# Designing a nanobody against MoaE

The target is molybdenum cofactor biosynthesis protein MoaE from a Thermoplasmata archaeon.

Target sequence: MSPVQALKELGAPGLGGIVLFVGRVRPDRTRLGRVRALTYESHRALALEEFRALEAEARERYEVGRIVIWHRIGTVPVAEPSVVIGAASAHRRAAFDATSMLIERLKSDVPLWKSERVRPGRPLRRRPSRGPARSAG

Starting nanobody, numbered sequentially along the chain: QVQLAESGGGLVQPGGSLRLSCSASGGIDGIGFMGWYRQAPGKQRELVASIRVRTPGRTNYADSVKGRFTISRDNVEKRVYLEMNNLKPEDTAVYYCNAIKLMTQYWGQGTQVTVSS

Co-folded model of the target and the binder:
């Protein structure tokens, strides 16, 4: 998952405004210690359906040309990106509004959840994280 | 913290019906999904059904229960129901209510459903 790759996918002639949100894993303090990683899981087929629906709604409401909704599954260490959301449009307002809507709706409409890994010095390596959760093309 | 309470489990004969109920309390604003999982002895916990809280309330079902189980939600109360019809012995399991709030899962204590002659 690369914010630079997301910018490349959002770029197109006539789309002069690009807005990109990158969510990174924070080392929050918990009762059991400081977070070292987050493990993300989802109902994959349902999550992909919701991504497609959110993209369609954003395109209908905000006149955006390109959208990226990428979320990692599996264990994501602190400071690494877990989510990249972006929109590209002719003018900046649509890109800002669409990106803002997508960020909020991801947390409410996508069956995606996380659990904290707080073991100092030992990140959880159960399953490799490979690629973001995204709409099937 | 979200607290979930299940009810409605029990013993039924094959072909029978049960209705499970789950109520949510404590910090329930921001719950995006509610649903049911089940776990039979020696097996992994599996999703049975889920429903999105935001309208339209999309539903999802495990293939093994499609056409027999129906999930629904009470719009006024923070409750979710699982209507289970034409029950089979393989439906025997502990059924857990589940909620997802801001990417955090919450679980009930579970209710036993036993389908036996």
């Amino acid at each position: 998952m690369s914010p630079v790759q997301a910018l490349k996918e959002l770029g197109a002639p006539g789309l002069g405004g690009i807005v990109l949100f990158v969510g990174r894993v924070r080392p929050d303090r918990t009762r059991l210690g400081r977070v070292r990683a987050l493990t993300y899981e989802s109902h994959r087929a349902l999550a992909l359906e919701e991504f497609r629906a959110l993209e369609a709604e954003a395109r209908e409401r905000y006149e955006v040309g390109r959208i990226v909704i990428w979320h990692r599954i599996g264990t994501v260490p602190v400071a690494e990106p877990s989510v990249v959301i972006g929109a590209a449009s002719a003018h900046r307002r649509a890109a800002f509004d669409a990106t803002s809507m997508l960020i909020e709706r991801l947390k409410s409409d996508v069956p995606l959840w996380k659990s904290e890994r707080v073991r100092p010095g030992r990140p959880l390596r159960r399953r490799p994280s490979r690629g973001p959760a995204r709409s099937a093309g | 913290q979200v607290q979930l309470a299940e009810s409605g489990g029990g013993l039924v004969q094959p072909g029978g019906s049960l209705r499970l109920s789950c109520s949510a309390s404590g910090g329930i604003d921001g719950i995006g999904f509610m649903g049911w999982y089940r776990q039979a002895p020696g097996k992994q916990r599996e999703l049975v059904a889920s429903i999105r809280v935001r309208t339209p309330g999309r539903t999802n079902y495990a293939d093994s229960v499609k056409g027999r189980f129906t999930i629904s939600r009470d719009n006024v109360e923070k409750r979710v129901y699982l209507e289970m019809n034409n029950l089979k012995p393989e439906d025997t399991a502990v059924y857990y209510c589940n909620a997802i709030k801001l990417m955090t899962q919450y679980w009930g204590q579970g209710t036993q459903v036993t389908v036996s002659s």

Every structure and binding outcome here comes from computation rather than experiment.

## The CDR loops and the target's 106–114 stretch

Problem: What happens with S50D in the binder's CDR2 and M103V in CDR3?

Solution: The variant ranks far worse and is dropped. Binder S50 only grazed target L46, while M103 lay against target L106, L112 and K114, with a backbone hydrogen bond to K114. No reliable complex is now predicted, so the contacts cannot say which mutation is responsible.

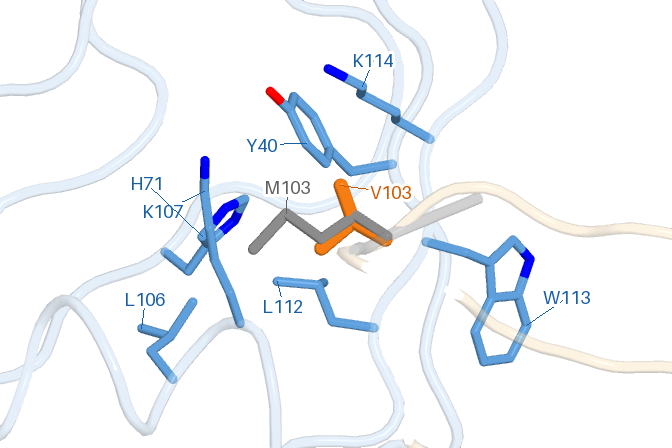
M103V near target L106, L112 and K114, with the old side chain gray, the new one orange and target residues blue. These views use one predicted model apiece and draw its polar contacts as dashes; the description keeps to bonds found in a majority of the models.

Problem: How do S50P and M103Q fare at the same positions?

Solution: This pair ranks better and becomes the parent sequence. Binder P50 settles against L46 on a target helix, a plausible nonpolar match. Q103 keeps the contacts with target L112 and K114, backbone bond included, and adds a hydrogen bond to target H71. Nearby, binder G32 gains a backbone bond to target S108, and R52 swaps its salt bridge to target D109 for one to E49. Either mutation could supply the gain.

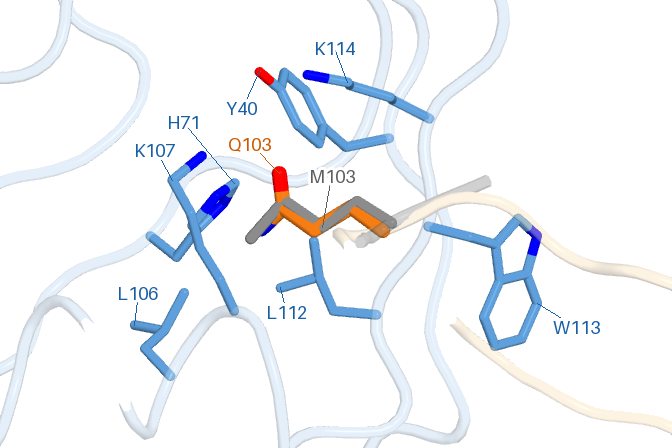
M103Q beside target H71, L112 and K114.

Problem: What do G32A and F33K do in CDR1?

Solution: They rank far worse, so the parent sequence stays. Binder G32 had its backbone bond to target S108, and F33 rested on target P111, but the variant finds no dependable placement. Alanine may restrict the backbone, or charged lysine may suit the proline surface poorly.

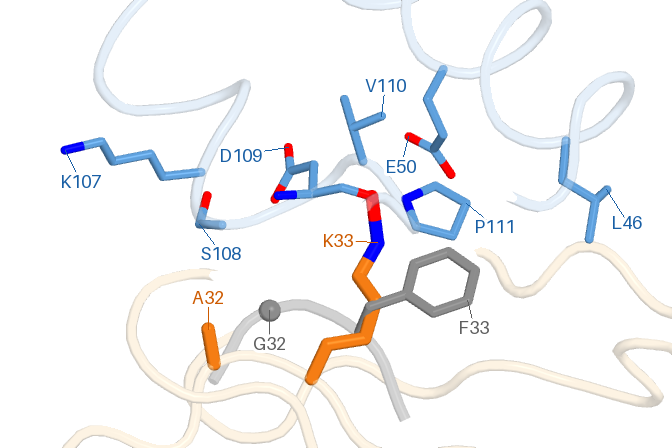
G32A and F33K near target S108, D109 and P111.

Problem: What is the effect of Q103A alone?

Solution: The variant is predicted to bind more weakly and is discarded. Alanine still touches target K114 and keeps the backbone bond, but loses target H71 and L112. This suggests that the side chain's reach contributes something beyond the backbone pairing.

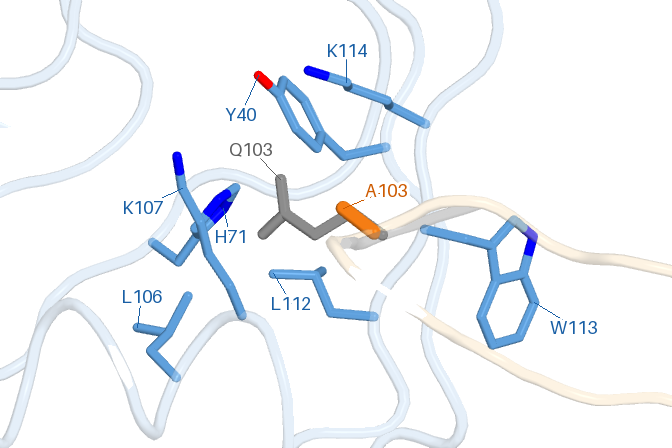
Q103A with target H71, L112 and K114.

Problem: How does the neighboring CDR3 position respond to L102G?

Solution: The ranking is essentially unchanged, and the parent sequence is retained. Leucine and glycine both merely brush target K107 and K114, so this side chain seems to contribute little.

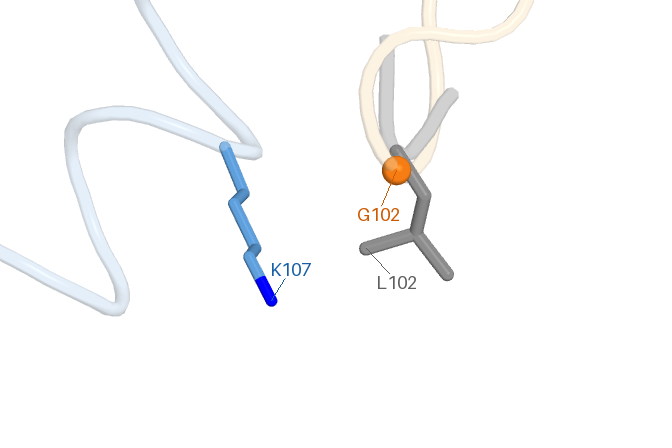
L102G next to target K107.

Problem: What follows from F33I in CDR1 with R54Q in CDR2?

Solution: The pair ranks about level with the parent sequence and is not adopted. Binder I33 touches target D109 and V110 as well as P111. Q54 gives up arginine's salt bridge to target D109, but also escapes its like-charge neighbor, target R105. Binder G32 loses its bond to S108, R52 its bridge to E49, and I100 its contact with P111. Gains and losses may cancel.

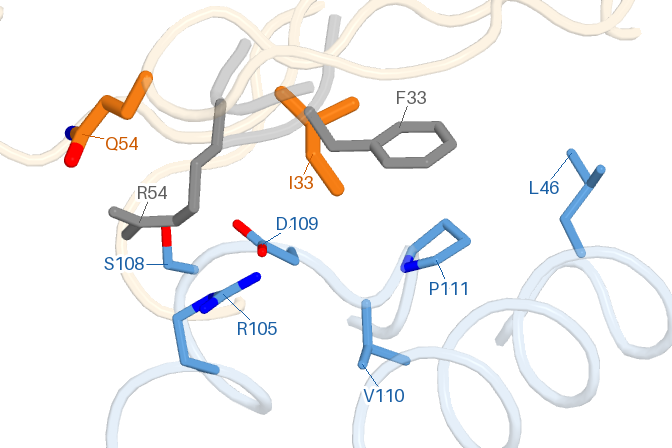
F33I and R54Q among target R105, D109, V110 and P111.

Problem: How do I100Q and Q103L work together in CDR3?

Solution: They rank worse and are set aside. Binder Q100 hydrogen-bonds to the backbone of target V110 and L112, but loses isoleucine's contact with target W113. L103 gives up target H71 while gaining contact and a backbone bond with target K107. The new bonds may not repay the lost nonpolar cover on W113, though neither mutation is isolated.

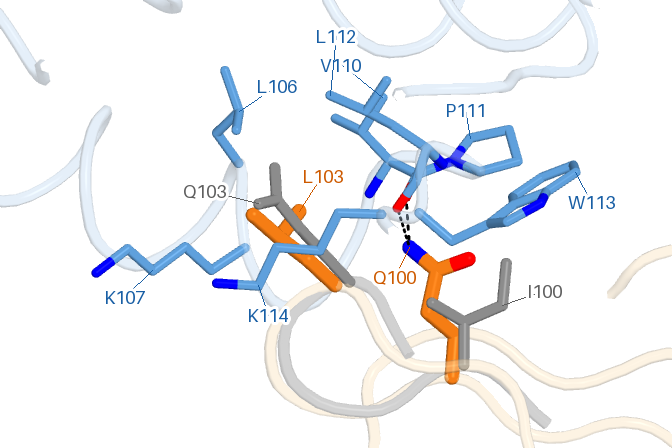
I100Q and Q103L along target K107, P111, L112 and W113.

Problem: What about G32L in CDR1 with L102V in CDR3?

Solution: Predicted binding is far weaker, and both mutations are dropped. Binder L32 presses against target S108, D109 and V110 in place of glycine's backbone bond, while V102 makes no lasting contact. The nanobody moves, and its framework Y37 loses hold of target H43. Since glycine was tolerated at binder 102, crowding at 32 is the likelier cause.

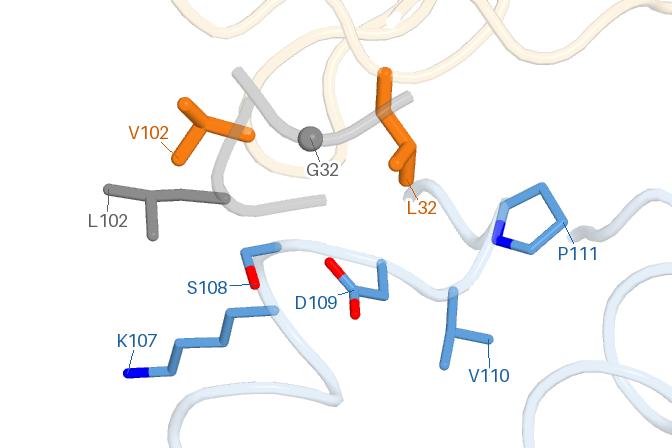
G32L and L102V near target K107, S108, D109 and V110.

Problem: What comes of L102R and Q105Y in CDR3?

Solution: The variant ranks worse, leaving the parent sequence in place. Binder Y105 still lies against target W113 but lacks glutamine's hydrogen bond to it. Binder R102 skims target K107, another positive residue, and the nanobody sits differently. Tyrosine's bulk or charge repulsion could be responsible.

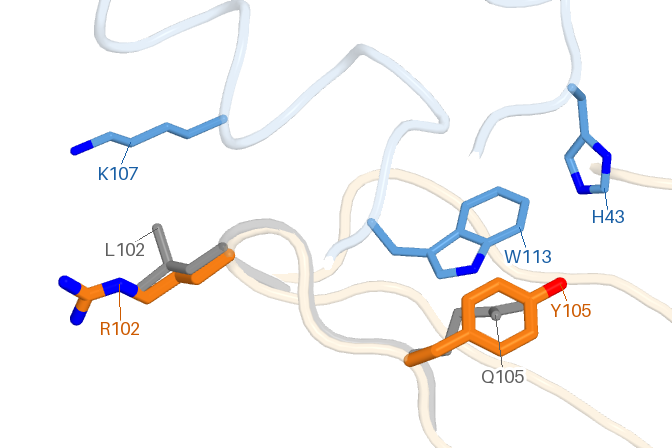
L102R and Q105Y with target K107 and W113.

Problem: How does R54E in CDR2 combine with Q103H in CDR3?

Solution: This combination ranks far worse and is rejected. Binder E54 loses the salt bridge to target D109, which it would now be expected to repel. H103 makes only glancing contacts, without the hydrogen bonds to target H71 and K114. The nanobody also shifts, separating its Y37 from target H43. Both sites lose their grip, so neither can take the blame alone.

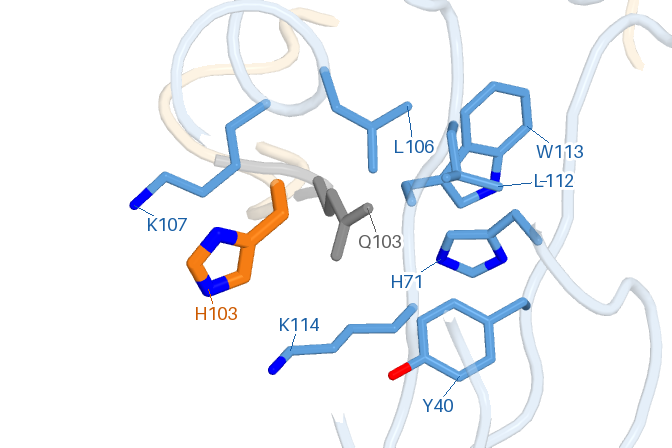
Q103H near target H71, L112 and K114.

## Target W113 and the helix carrying L46, E49 and E50

Problem: What happens with R58S in CDR2 and Q105I in CDR3?

Solution: The variant is predicted to bind more tightly and becomes the parent sequence. Binder R58 bridged to target E50 in the starting design but had since lost steady contact, and serine now lightly touches target E49. Binder I105 rests on target W113 without glutamine's hydrogen bond, and G32 loses its bond to target S108. A nonpolar side chain on tryptophan may help, as may removing an idle arginine.

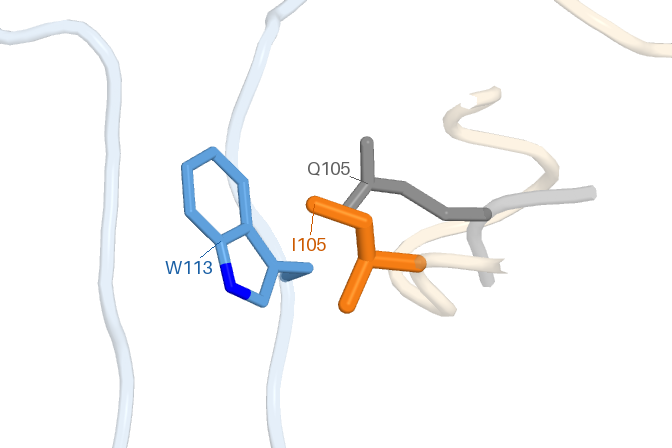
Q105I against target W113.

Problem: What do R52L in CDR2 and I105R in CDR3 change?

Solution: They rank worse and are not kept. Binder L52 touches target L46, E50 and P111, but cannot replace arginine's salt bridges to E49 and E50. The binder's new R105 still meets target W113. Lost charge pairing is a plausible cause, though placing a charge on the tryptophan may also cost something.

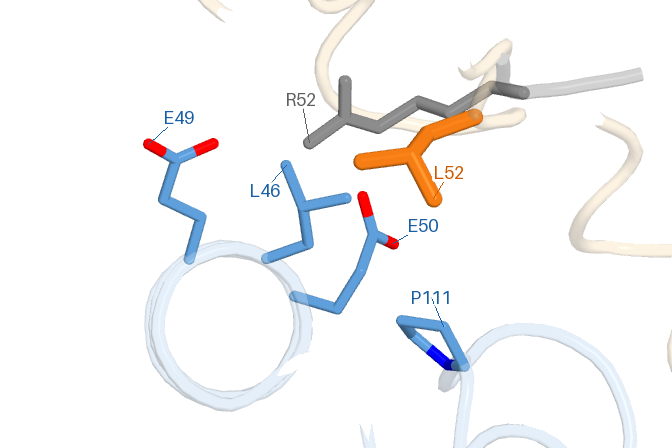
R52L among target L46, E49, E50 and P111.

Problem: How do R52Y and S58V fare in CDR2?

Solution: Predicted binding is weaker, so the parent sequence stands. Binder Y52 leans on target P111, the salt bridges to E49 and E50 disappear, and V58 loses serine's light contact with E49. The nanobody also changes position. Both variants lacking R52 rank worse, suggesting that this acidic patch favors a positive partner, although each carries a second mutation.

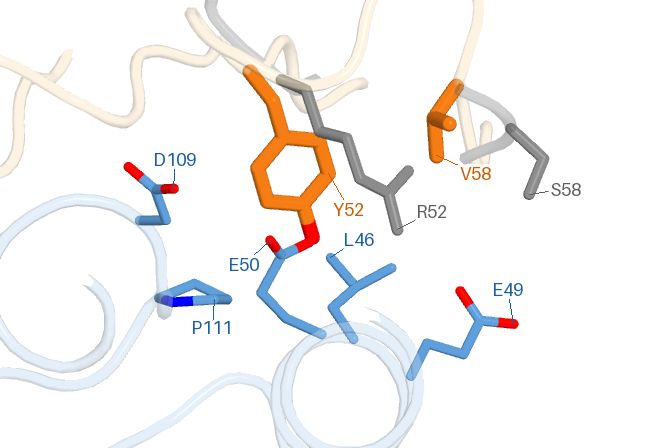
R52Y and S58V near target E49, E50 and P111.

Problem: What does F33W alone do in CDR1?

Solution: It ranks better and joins the parent sequence. Tryptophan keeps phenylalanine's contacts with target E50 and P111, extends to L46, and hydrogen-bonds to the backbone of D109. The larger ring, with its NH donor, seems well suited to spanning the target's helix and loop. The gain comes despite binder R52 losing its bridge to target E49.

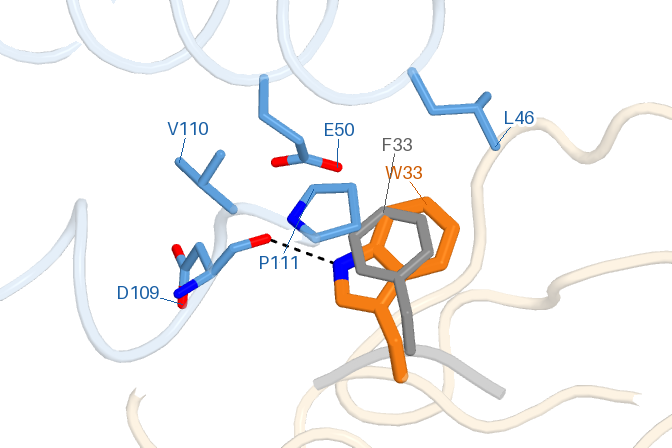
F33W between target L46, E50, D109 and P111.

Problem: What happens when Q103M restores the starting residue in CDR3?

Solution: The ranking hardly moves, and glutamine stays. In this parent sequence, binder Q103 touches target K107 and K114 and no longer bonds to H71. Methionine reaches target Y40, L106, K107 and L112, keeping the backbone bond to K114. Either long, flexible side chain appears to serve, which hints that S50P mattered more in the earlier pairing with M103Q.

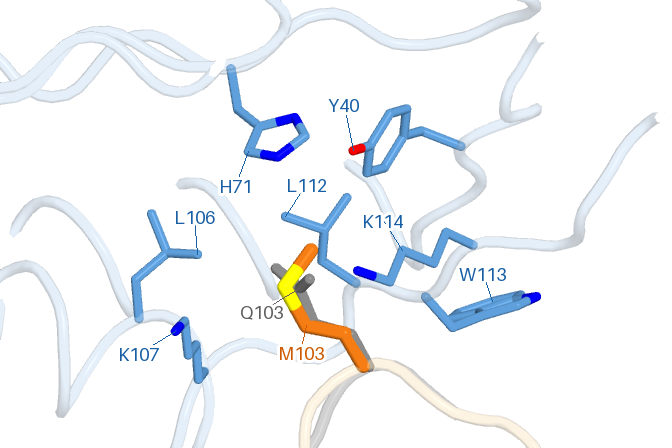
Q103M among target Y40, L106, K107, L112 and K114.

Problem: How does the binder respond to the reversions P50S and I105Q?

Solution: It ranks far worse, and both are discarded. Binder P50 sat against target H43 and L46, whereas serine scarcely reaches L46. Binder Q105 regains its hydrogen bond to target W113, while S58 loses one it had formed to target E49. Nonpolar contact seems more valuable than the restored bond, though the two positions' shares are unknown.

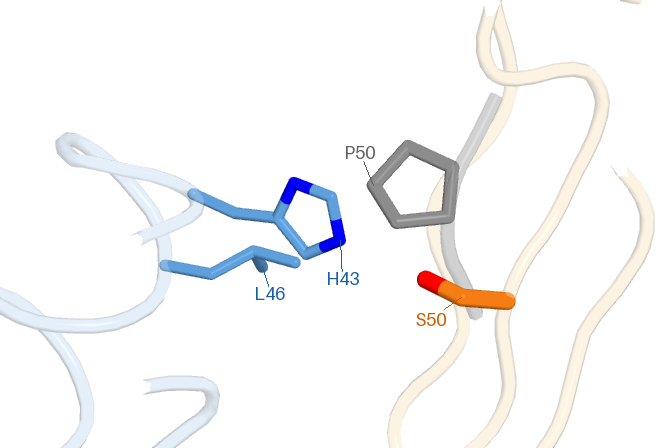
P50S beside target H43 and L46.

Problem: What results from S58N in CDR2 and I105V in CDR3?

Solution: The variant ranks about the same, and the parent sequence is unchanged. Binder N58 hydrogen-bonds to target E49 as serine does, and V105 rests on target W113 as isoleucine does. Each mutation appears to preserve the chemistry its site uses.

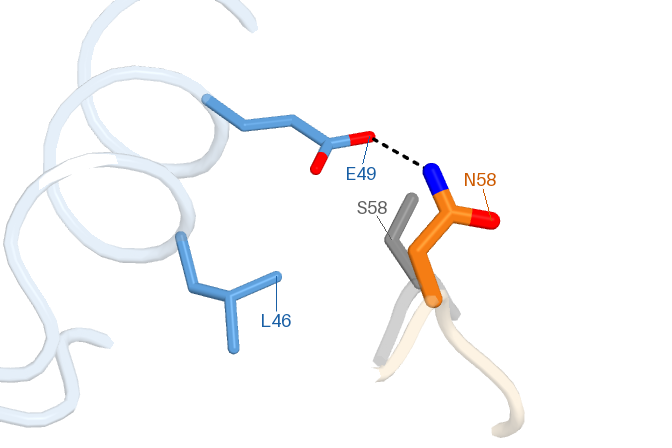
S58N near target L46 and E49.

## The whole interface

The best design carries F33W, S50P, R58S, M103Q and Q105I. It ranks far better than the starting nanobody, and its interface is confidently predicted.

Final sequence: QVQLAESGGGLVQPGGSLRLSCSASGGIDGIGWMGWYRQAPGKQRELVAPIRVRTPGSTNYADSVKGRFTISRDNVEKRVYLEMNNLKPEDTAVYYCNAIKLQTIYWGQGTQVTVSS

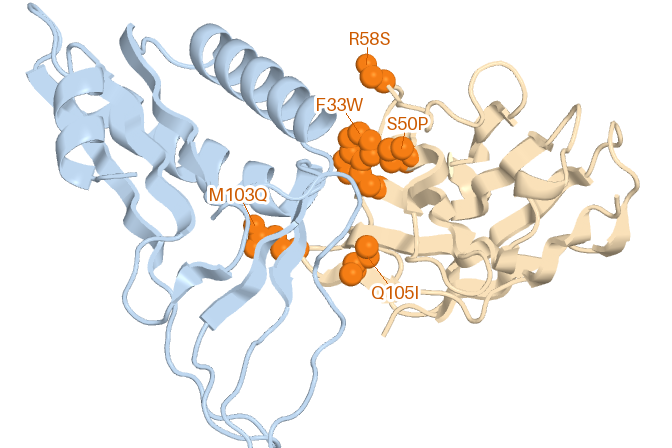
The final complex, with the target pale blue, the binder pale orange and side chains that differ from the start as orange spheres.

Along the target's helix, the predictions favor tryptophan at binder 33, linking target L46 and E50 to P111 and the D109 backbone. They also favor proline at binder 50 against target H43 and L46, with framework Y37 and L47 also covering H43. The helix's acidic side appears to want arginine at binder 52 for target E50, and a small polar residue at binder 58, serine or asparagine, for E49.

Along the target's 106–114 stretch, they favor aliphatic cover for W113: isoleucine at binder 100, and isoleucine or valine at binder 105. Binder 103 does best with a long, unbranched side chain, glutamine or methionine, and a backbone bond to target K114. Binder R54 pairs with target D109, though glutamine was tolerated alongside F33I, and binder 102 can shrink to glycine.

The predictions argue against alanine at binder 103. Less certainly, since these mutations came in pairs, they also disfavor replacing binder G32 or R52, lysine at 33, acidic residues at 50 or 54, glutamine at 100, and tyrosine or arginine at 105.